Substitutions in a minibinder directed at a Brassica PGG domain-containing protein

The surface covered by the binder was a largely helical patch on a PGG domain-containing protein from Brassica, where leucine, methionine, phenylalanine and valine side chains lay among serines, a glutamine and a lysine. All structures and effects on binding described here were computed, and none was tested experimentally.

Target sequence: MEAETDATKGQESKQQIRDEELFKAAESGNFLVFMSLSLQQLAKSISFRNKDGRSLLHVSASFGHSQIVKLLSSVDESKTVINSKDDEG

Starting sequence of the 88-residue minibinder: SRLKEALISLIMDFNIIPLFSPNGEEARKKLLKVGEELNAAETIKEARKIIKKFIRVVDEADVDEKDKERIRKSAEALLKEIEEALSN

Predicted starting complex, target first:
Amino acid sequence: MEAETDATKGQESKQQIRDEELFKAAESGNFLVFMSLSLQQLAKSISFRNKDGRSLLHVSASFGHSQIVKLLSSVDESKTVINSKDDEG
Amino acid sequence: SRLKEALISLIMDFNIIPLFSPNGEEARKKLLKVGEELNAAETIKEARKIIKKFIRVVDEADVDEKDKERIRKSAEALLKEIEEALSN
């Protein structure tokens, strides 16, 4: 039981560190980090939230990094359009 | 600088095209290298070299030619601005 908890905590820590790196890049405007991500990685990142509950899109916009905002918005719009079609049942 | 930020914008705008293109990975790899060089660039002469490389990457990219037109126009305008700055 406790060994499973430790392994789970380790996985969450790796996920948290990756998220923190992306949020730091969004804050600082490190566009290279985002250019290095695959479409799958970018799509997954849309749902990430920092400690304040803000998305990468919000942080990028808040710090004025319009190039990163445009990239994330394009990926988000692709997902939103697809989901909208499927959601209306 | 203003020129550096403008070039970052162009690179990032174009990057979206191969990102959604089925054969776009090679272009994205070349764009990342151009972005790395731009991030390290400190002079207008370096910026000229980098925008010329960017234009070549756009020209050679295996993406829809319709998606290149706006990027080419913007890149050529920025190159002209850079060359005017070097002439002064």

The binder met this patch with its first two helices. Each candidate was made from, and compared with, the best design so far, termed the template.

The first candidate carried E5Q and F20W in helix 1, where Glu5 grazed target Gln67 and Phe20 lay against target Leu39, Ser74, Val75 and Ser78. Predicted binding was reduced. Gln5 behaved like its predecessor, while Trp20 exchanged target Ser74 and Val75 for Ile82, suggesting that the larger ring fitted less well.

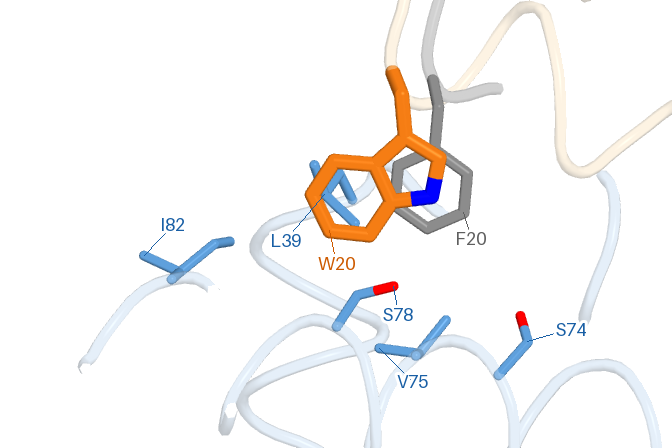
F20W, with the old side chain gray, the new one orange, and target Leu39, Ser74, Val75, Ser78 and Ile82 blue. Here and below, any dashes link polar atoms that lie close in one sampled model; only those that persist from model to model count as bonds in the text.

N15H and E36D altered Asn15 of helix 1, which touched target Met35, and Glu36 of helix 2, which touched target Leu32. The pair was predicted to be neutral. His15 additionally reached target Leu71, but the shorter Asp36 nearly lost contact and binder Arg28 lost its hydrogen bond to the target Met35 backbone, so gains and losses may have cancelled.

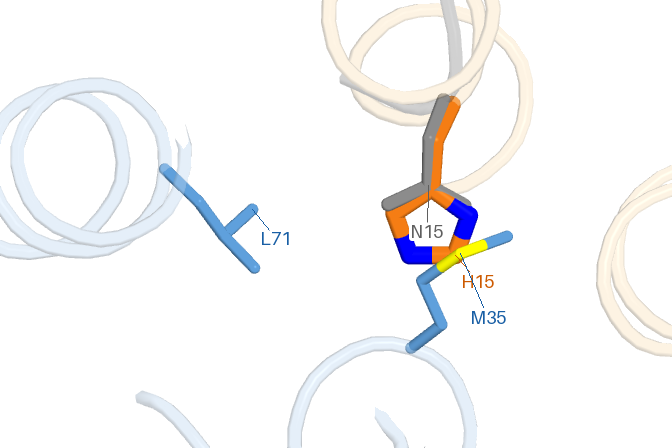
N15H beside target Met35 and Leu71.

E5K was combined with I8T, in place of an isoleucine resting on target Phe31 and Gln67. The modelled interface deteriorated. Lys5 had no stable partner, Thr8 kept only Phe31, and binder Ile16 parted from target Ser74. Looser packing along helix 1 was a possible cause.

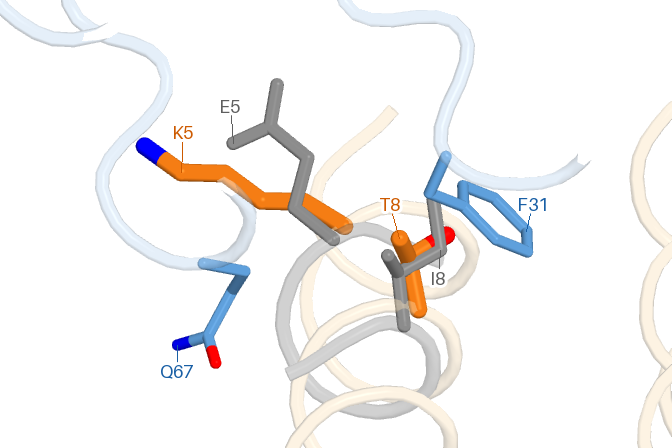
I8T and E5K with target Phe31 and Gln67.

D13F and I16V replaced an aspartate salt-bridged to target Lys70 and an isoleucine spanning target Lys70, Leu71 and Ser74. Predicted binding was much weaker. Phe13 lay against Lys70 without pairing its charge, and the shorter Val16 no longer reached that lysine; either change could have contributed.

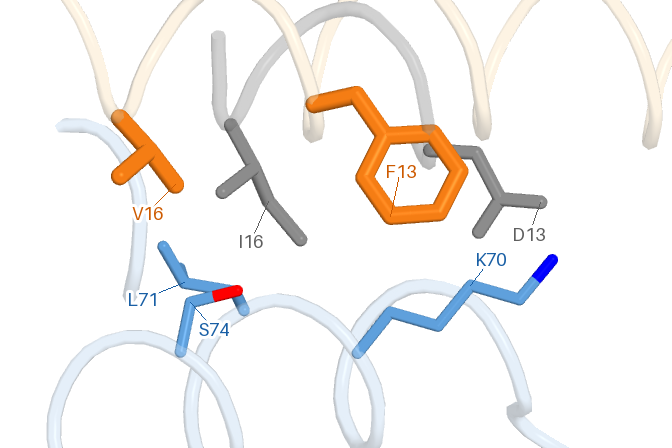
I16V and D13F with target Lys70, Leu71 and Ser74.

E5M accompanied R28A, which removed a helix 2 arginine hydrogen-bonded to the target backbone at Met35 and Leu37. The combination was predicted to be deleterious. Met5 still only brushed target Gln67, and Ala28 made no lasting contact. Losing the hydrogen bonds with nothing in return may have been the cost.

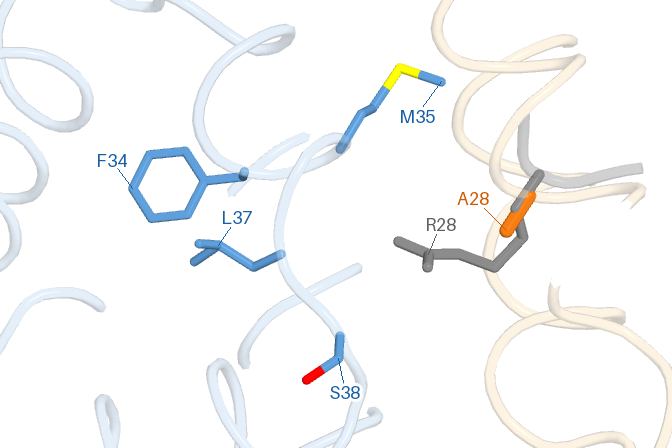
R28A near target Phe34, Met35, Leu37 and Ser38.

N15F changed the asparagine beside target Met35, and S87N a helix 4 serine outside the interface. Predicted binding improved, and this candidate became the template. Phe15 spanned target Met35 and Leu71, whereas Asn87 made no contact, so burial of the ring between nonpolar side chains was the likelier explanation. The gain came although binder Arg28 lost its hydrogen bonds to the target backbone and binder Ile8 left target Gln67.

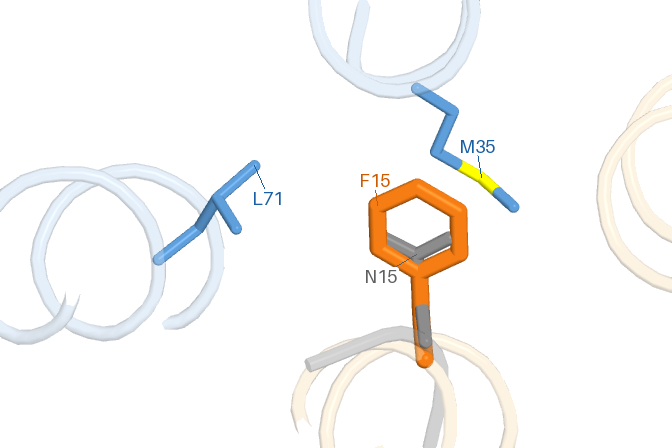
N15F with target Met35 and Leu71.

K33E in helix 2 and I51V in helix 3 affected residues with no stable target contact. Predicted binding was unchanged, plausibly because neither replacement engaged the target. Target Gln67 regained binder Ile8 but lost the hydrogen bond and packing that binder Ser9 supplied in the template.

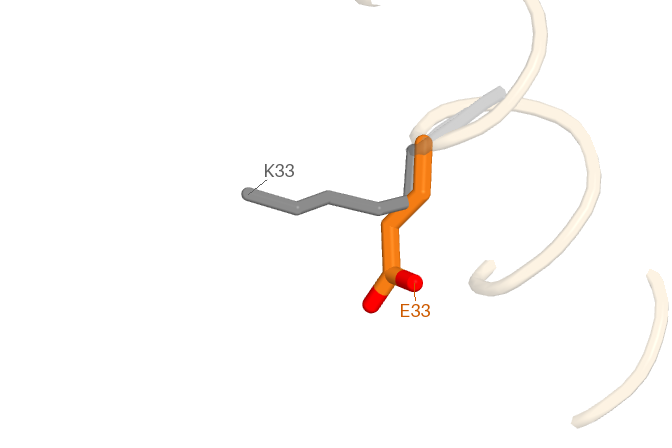
K33E, with no target residue close enough to be drawn.

K33E was next paired with E76M, at another noncontacting position, in helix 4. These substitutions were predicted to be tolerated, without gain. Both side chains stayed clear of the target, which probably explained their neutrality, and the template was retained.

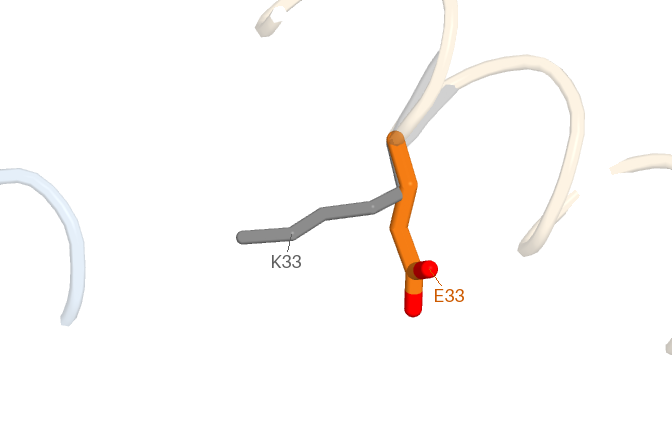
K33E, with the old binder laid onto the new pose and no target residue within drawing range.

L32S and E36W both fell in helix 2, where binder Leu32 covered target Met35 and Ser36, and Glu36 met the target's own Leu32. The modelled interface deteriorated sharply. Ser32 kept only Met35, while Trp36 retained target Leu32 and hydrogen-bonded to target Ser36. The new bond apparently could not replace the leucine's nonpolar bulk, although the tryptophan may have carried its own penalty.

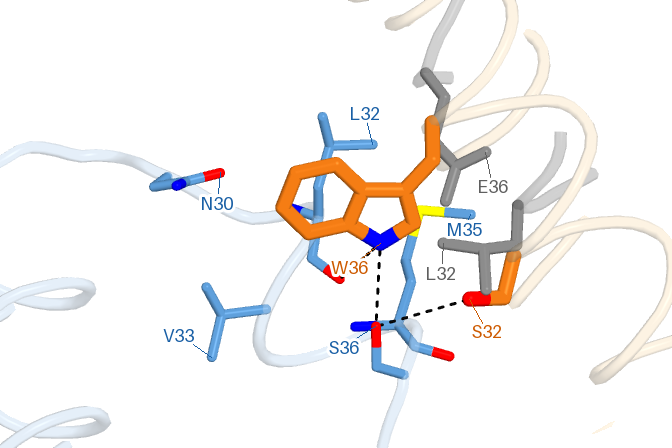
L32S and E36W with target Leu32, Met35, Ser36 and their neighbours.

L31F and L32N replaced binder Leu31, which scarcely reached target Met35, and the adjacent leucine over target Met35 and Ser36. They were predicted to be severely damaging. The binder could not be placed with confidence, leaving no contacts to interpret; crowding by the ring and a polar amide facing methionine were both conceivable causes.

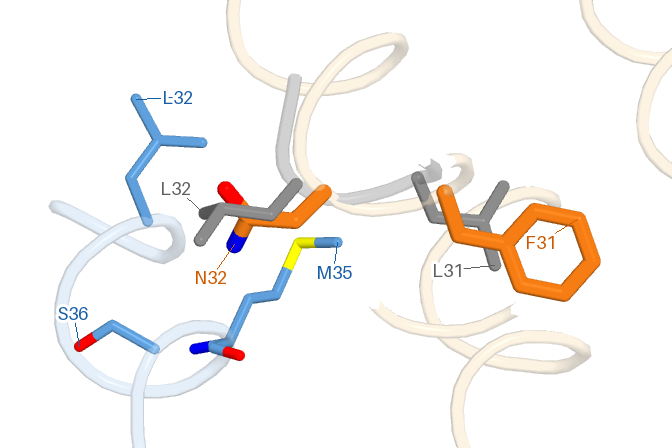
L32N and L31F with target Leu32, Met35 and Ser36.

L31F recurred with E36R, at the glutamate touching target Leu32. Predicted binding was greatly reduced, and again no reliable bound arrangement emerged. Suspicion fell on the shared Phe31, which might have disturbed the binder's own helix packing, but it was never examined alone.

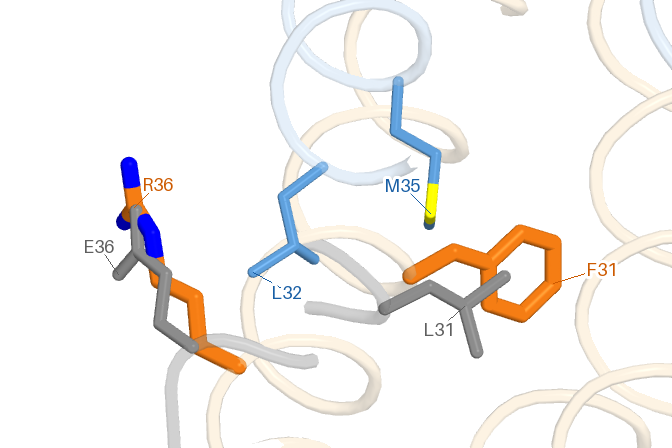
E36R and L31F with target Leu32 and Met35.

F15I and F20T removed the helix 1 rings lying, respectively, on target Met35 and Leu71 and on target Leu39, Ser74, Val75 and Ser78. Weaker binding was predicted. Ile15 held only Met35 and Thr20 only Leu39, and binder Ile16 withdrew from target Lys70 and Leu71. The smaller side chains seemed unable to bridge the target helices, and gains elsewhere, including a restored hydrogen bond from binder Arg28, did not compensate.

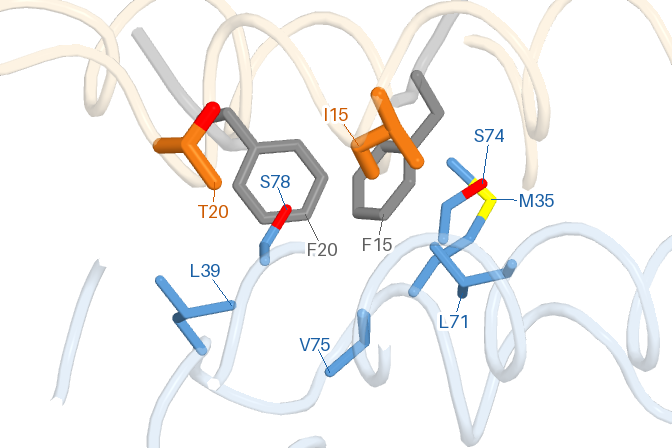
F20T and F15I with target Met35, Leu39, Leu71, Ser74, Val75 and Ser78.

D13S and L32A shortened the aspartate paired with target Lys70 and the leucine covering target Met35 and Ser36. The result was a large reduction in predicted binding. Both new residues made only glancing contacts, binder Ile11 lost target Met35, and binder Ile16 lost target Lys70. As with L32S, the missing leucine bulk was a plausible cause.

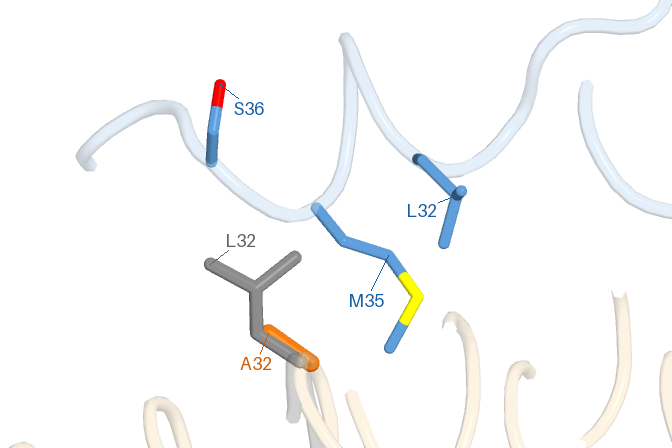
L32A with target Leu32, Met35 and Ser36.

F20V and E36Y exchanged the ring between target Leu39 and Val75 and the glutamate against target Leu32. The modelled interface deteriorated. Tyr36 preserved its contact, but Val20 reached only Leu39, and binder Ile16 again left target Lys70 and Leu71. The resemblance to the F20T candidate implied that Phe20 helped to seat helix 1.

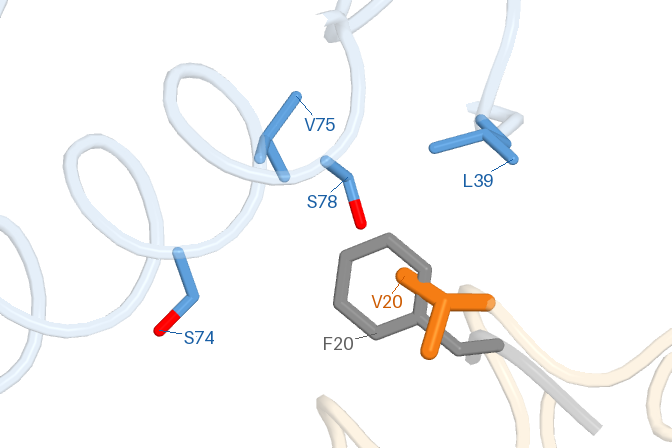
F20V with target Leu39, Ser74, Val75 and Ser78.

F15L and L32W altered residues that shared target Met35, with the phenylalanine also touching target Leu71 and the leucine target Ser36. Predicted binding was weaker. Both replacements kept these partners, and Trp32 added packing and a backbone hydrogen bond at target Leu32. The local contacts thus offered no explanation, although packing was lost between binder Ile16 and target Lys70 and between binder Ser9 and target Gln67.

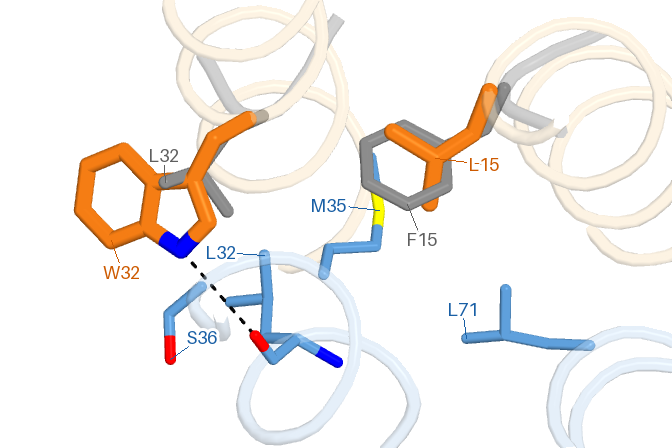
L32W and F15L with target Leu32, Met35, Ser36 and Leu71.

P18A in helix 1 and L79K in helix 4 replaced residues lacking any persistent target contact. The pair was predicted to be advantageous and was carried into the template. Neither new residue engaged the target, but binder Leu32 now also reached target Leu32, and binder Ile8 replaced Ser9 against target Gln67. Removing a proline may have relaxed helix 1, though the contacts did not establish a cause.

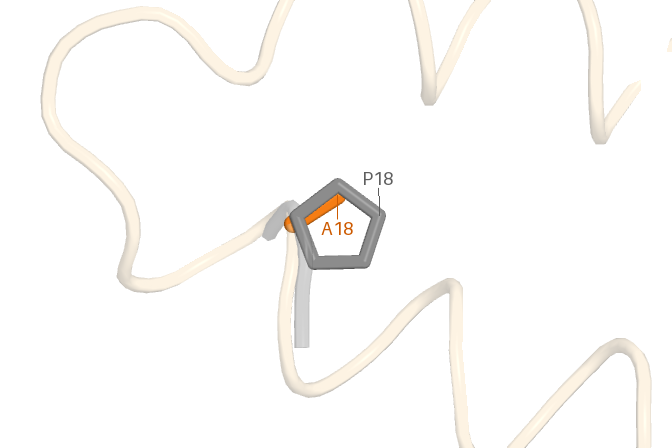
P18A, with no target residue near enough to be shown.

I8E and D13E changed the isoleucine on target Phe31 and Gln67 and the aspartate bridged to target Lys70. Predicted binding was essentially unchanged, and the template stood. Glu8 kept only Phe31, Glu13 made no stable contact, and binder Glu36 left target Leu32. The salt bridge therefore appeared dispensable, pointing to I16V and L32A as the likelier liabilities in the earlier candidates that lacked it.

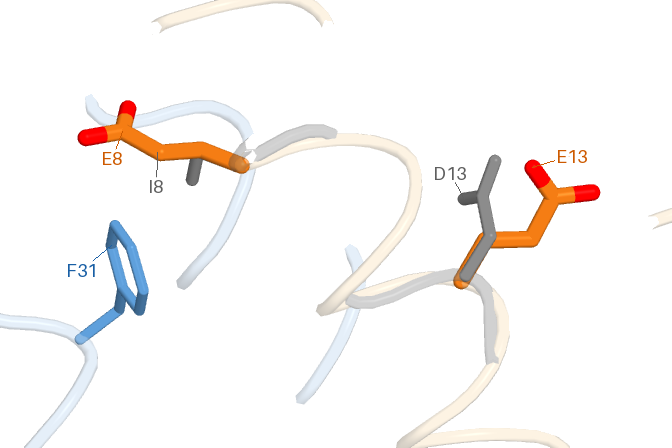
I8E and D13E with target Phe31, the old binder laid onto the new pose.

The best design overall carried N15F, P18A, L79K and S87N. Its interface was modelled with confidence, and its predicted binding was much stronger than that of the starting design.

Final sequence: SRLKEALISLIMDFFIIALFSPNGEEARKKLLKVGEELNAAETIKEARKIIKKFIRVVDEADVDEKDKERIRKSAEALKKEIEEALNN

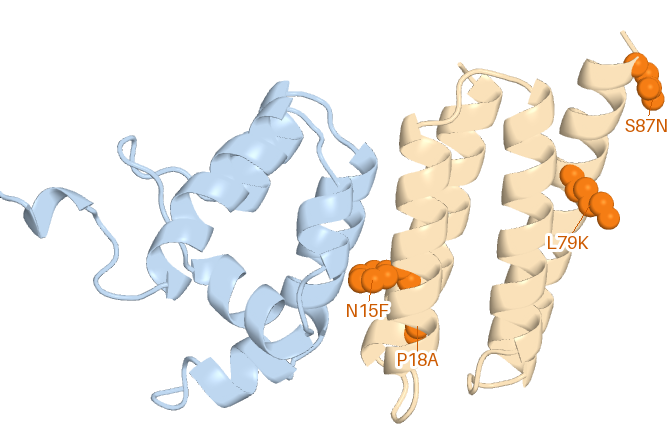
The final complex, with the target pale blue, the binder pale orange and the side chains that differ from the start as orange spheres.

Taken together, the predictions favoured a continuous nonpolar binder face across target Met35, Leu39 and Leu71. On helix 1, this meant phenylalanine at position 15 to span Met35 and Leu71, phenylalanine at 20 to reach from target Leu39 to Val75, and isoleucine at 16, supported by Ile8 and the unvaried Ile11, Met12 and Leu19. On helix 2, it meant leucine at 32 over target Met35 and Ser36, with Glu36 and Asn39 beside target Leu32. Away from the contact surface, binder Ala18 and Lys79 were favoured jointly.

Because substitutions came in pairs, these individual preferences remained inferences. Within that limit, the predictions argued against small residues or tryptophan at binder position 20, aliphatic replacements at 15, a shorter side chain at 16, phenylalanine at 31, and small, polar or very bulky residues at 32. Added hydrogen bonds did not rescue such candidates, and well-fitted hydrophobic side chains appeared to matter more.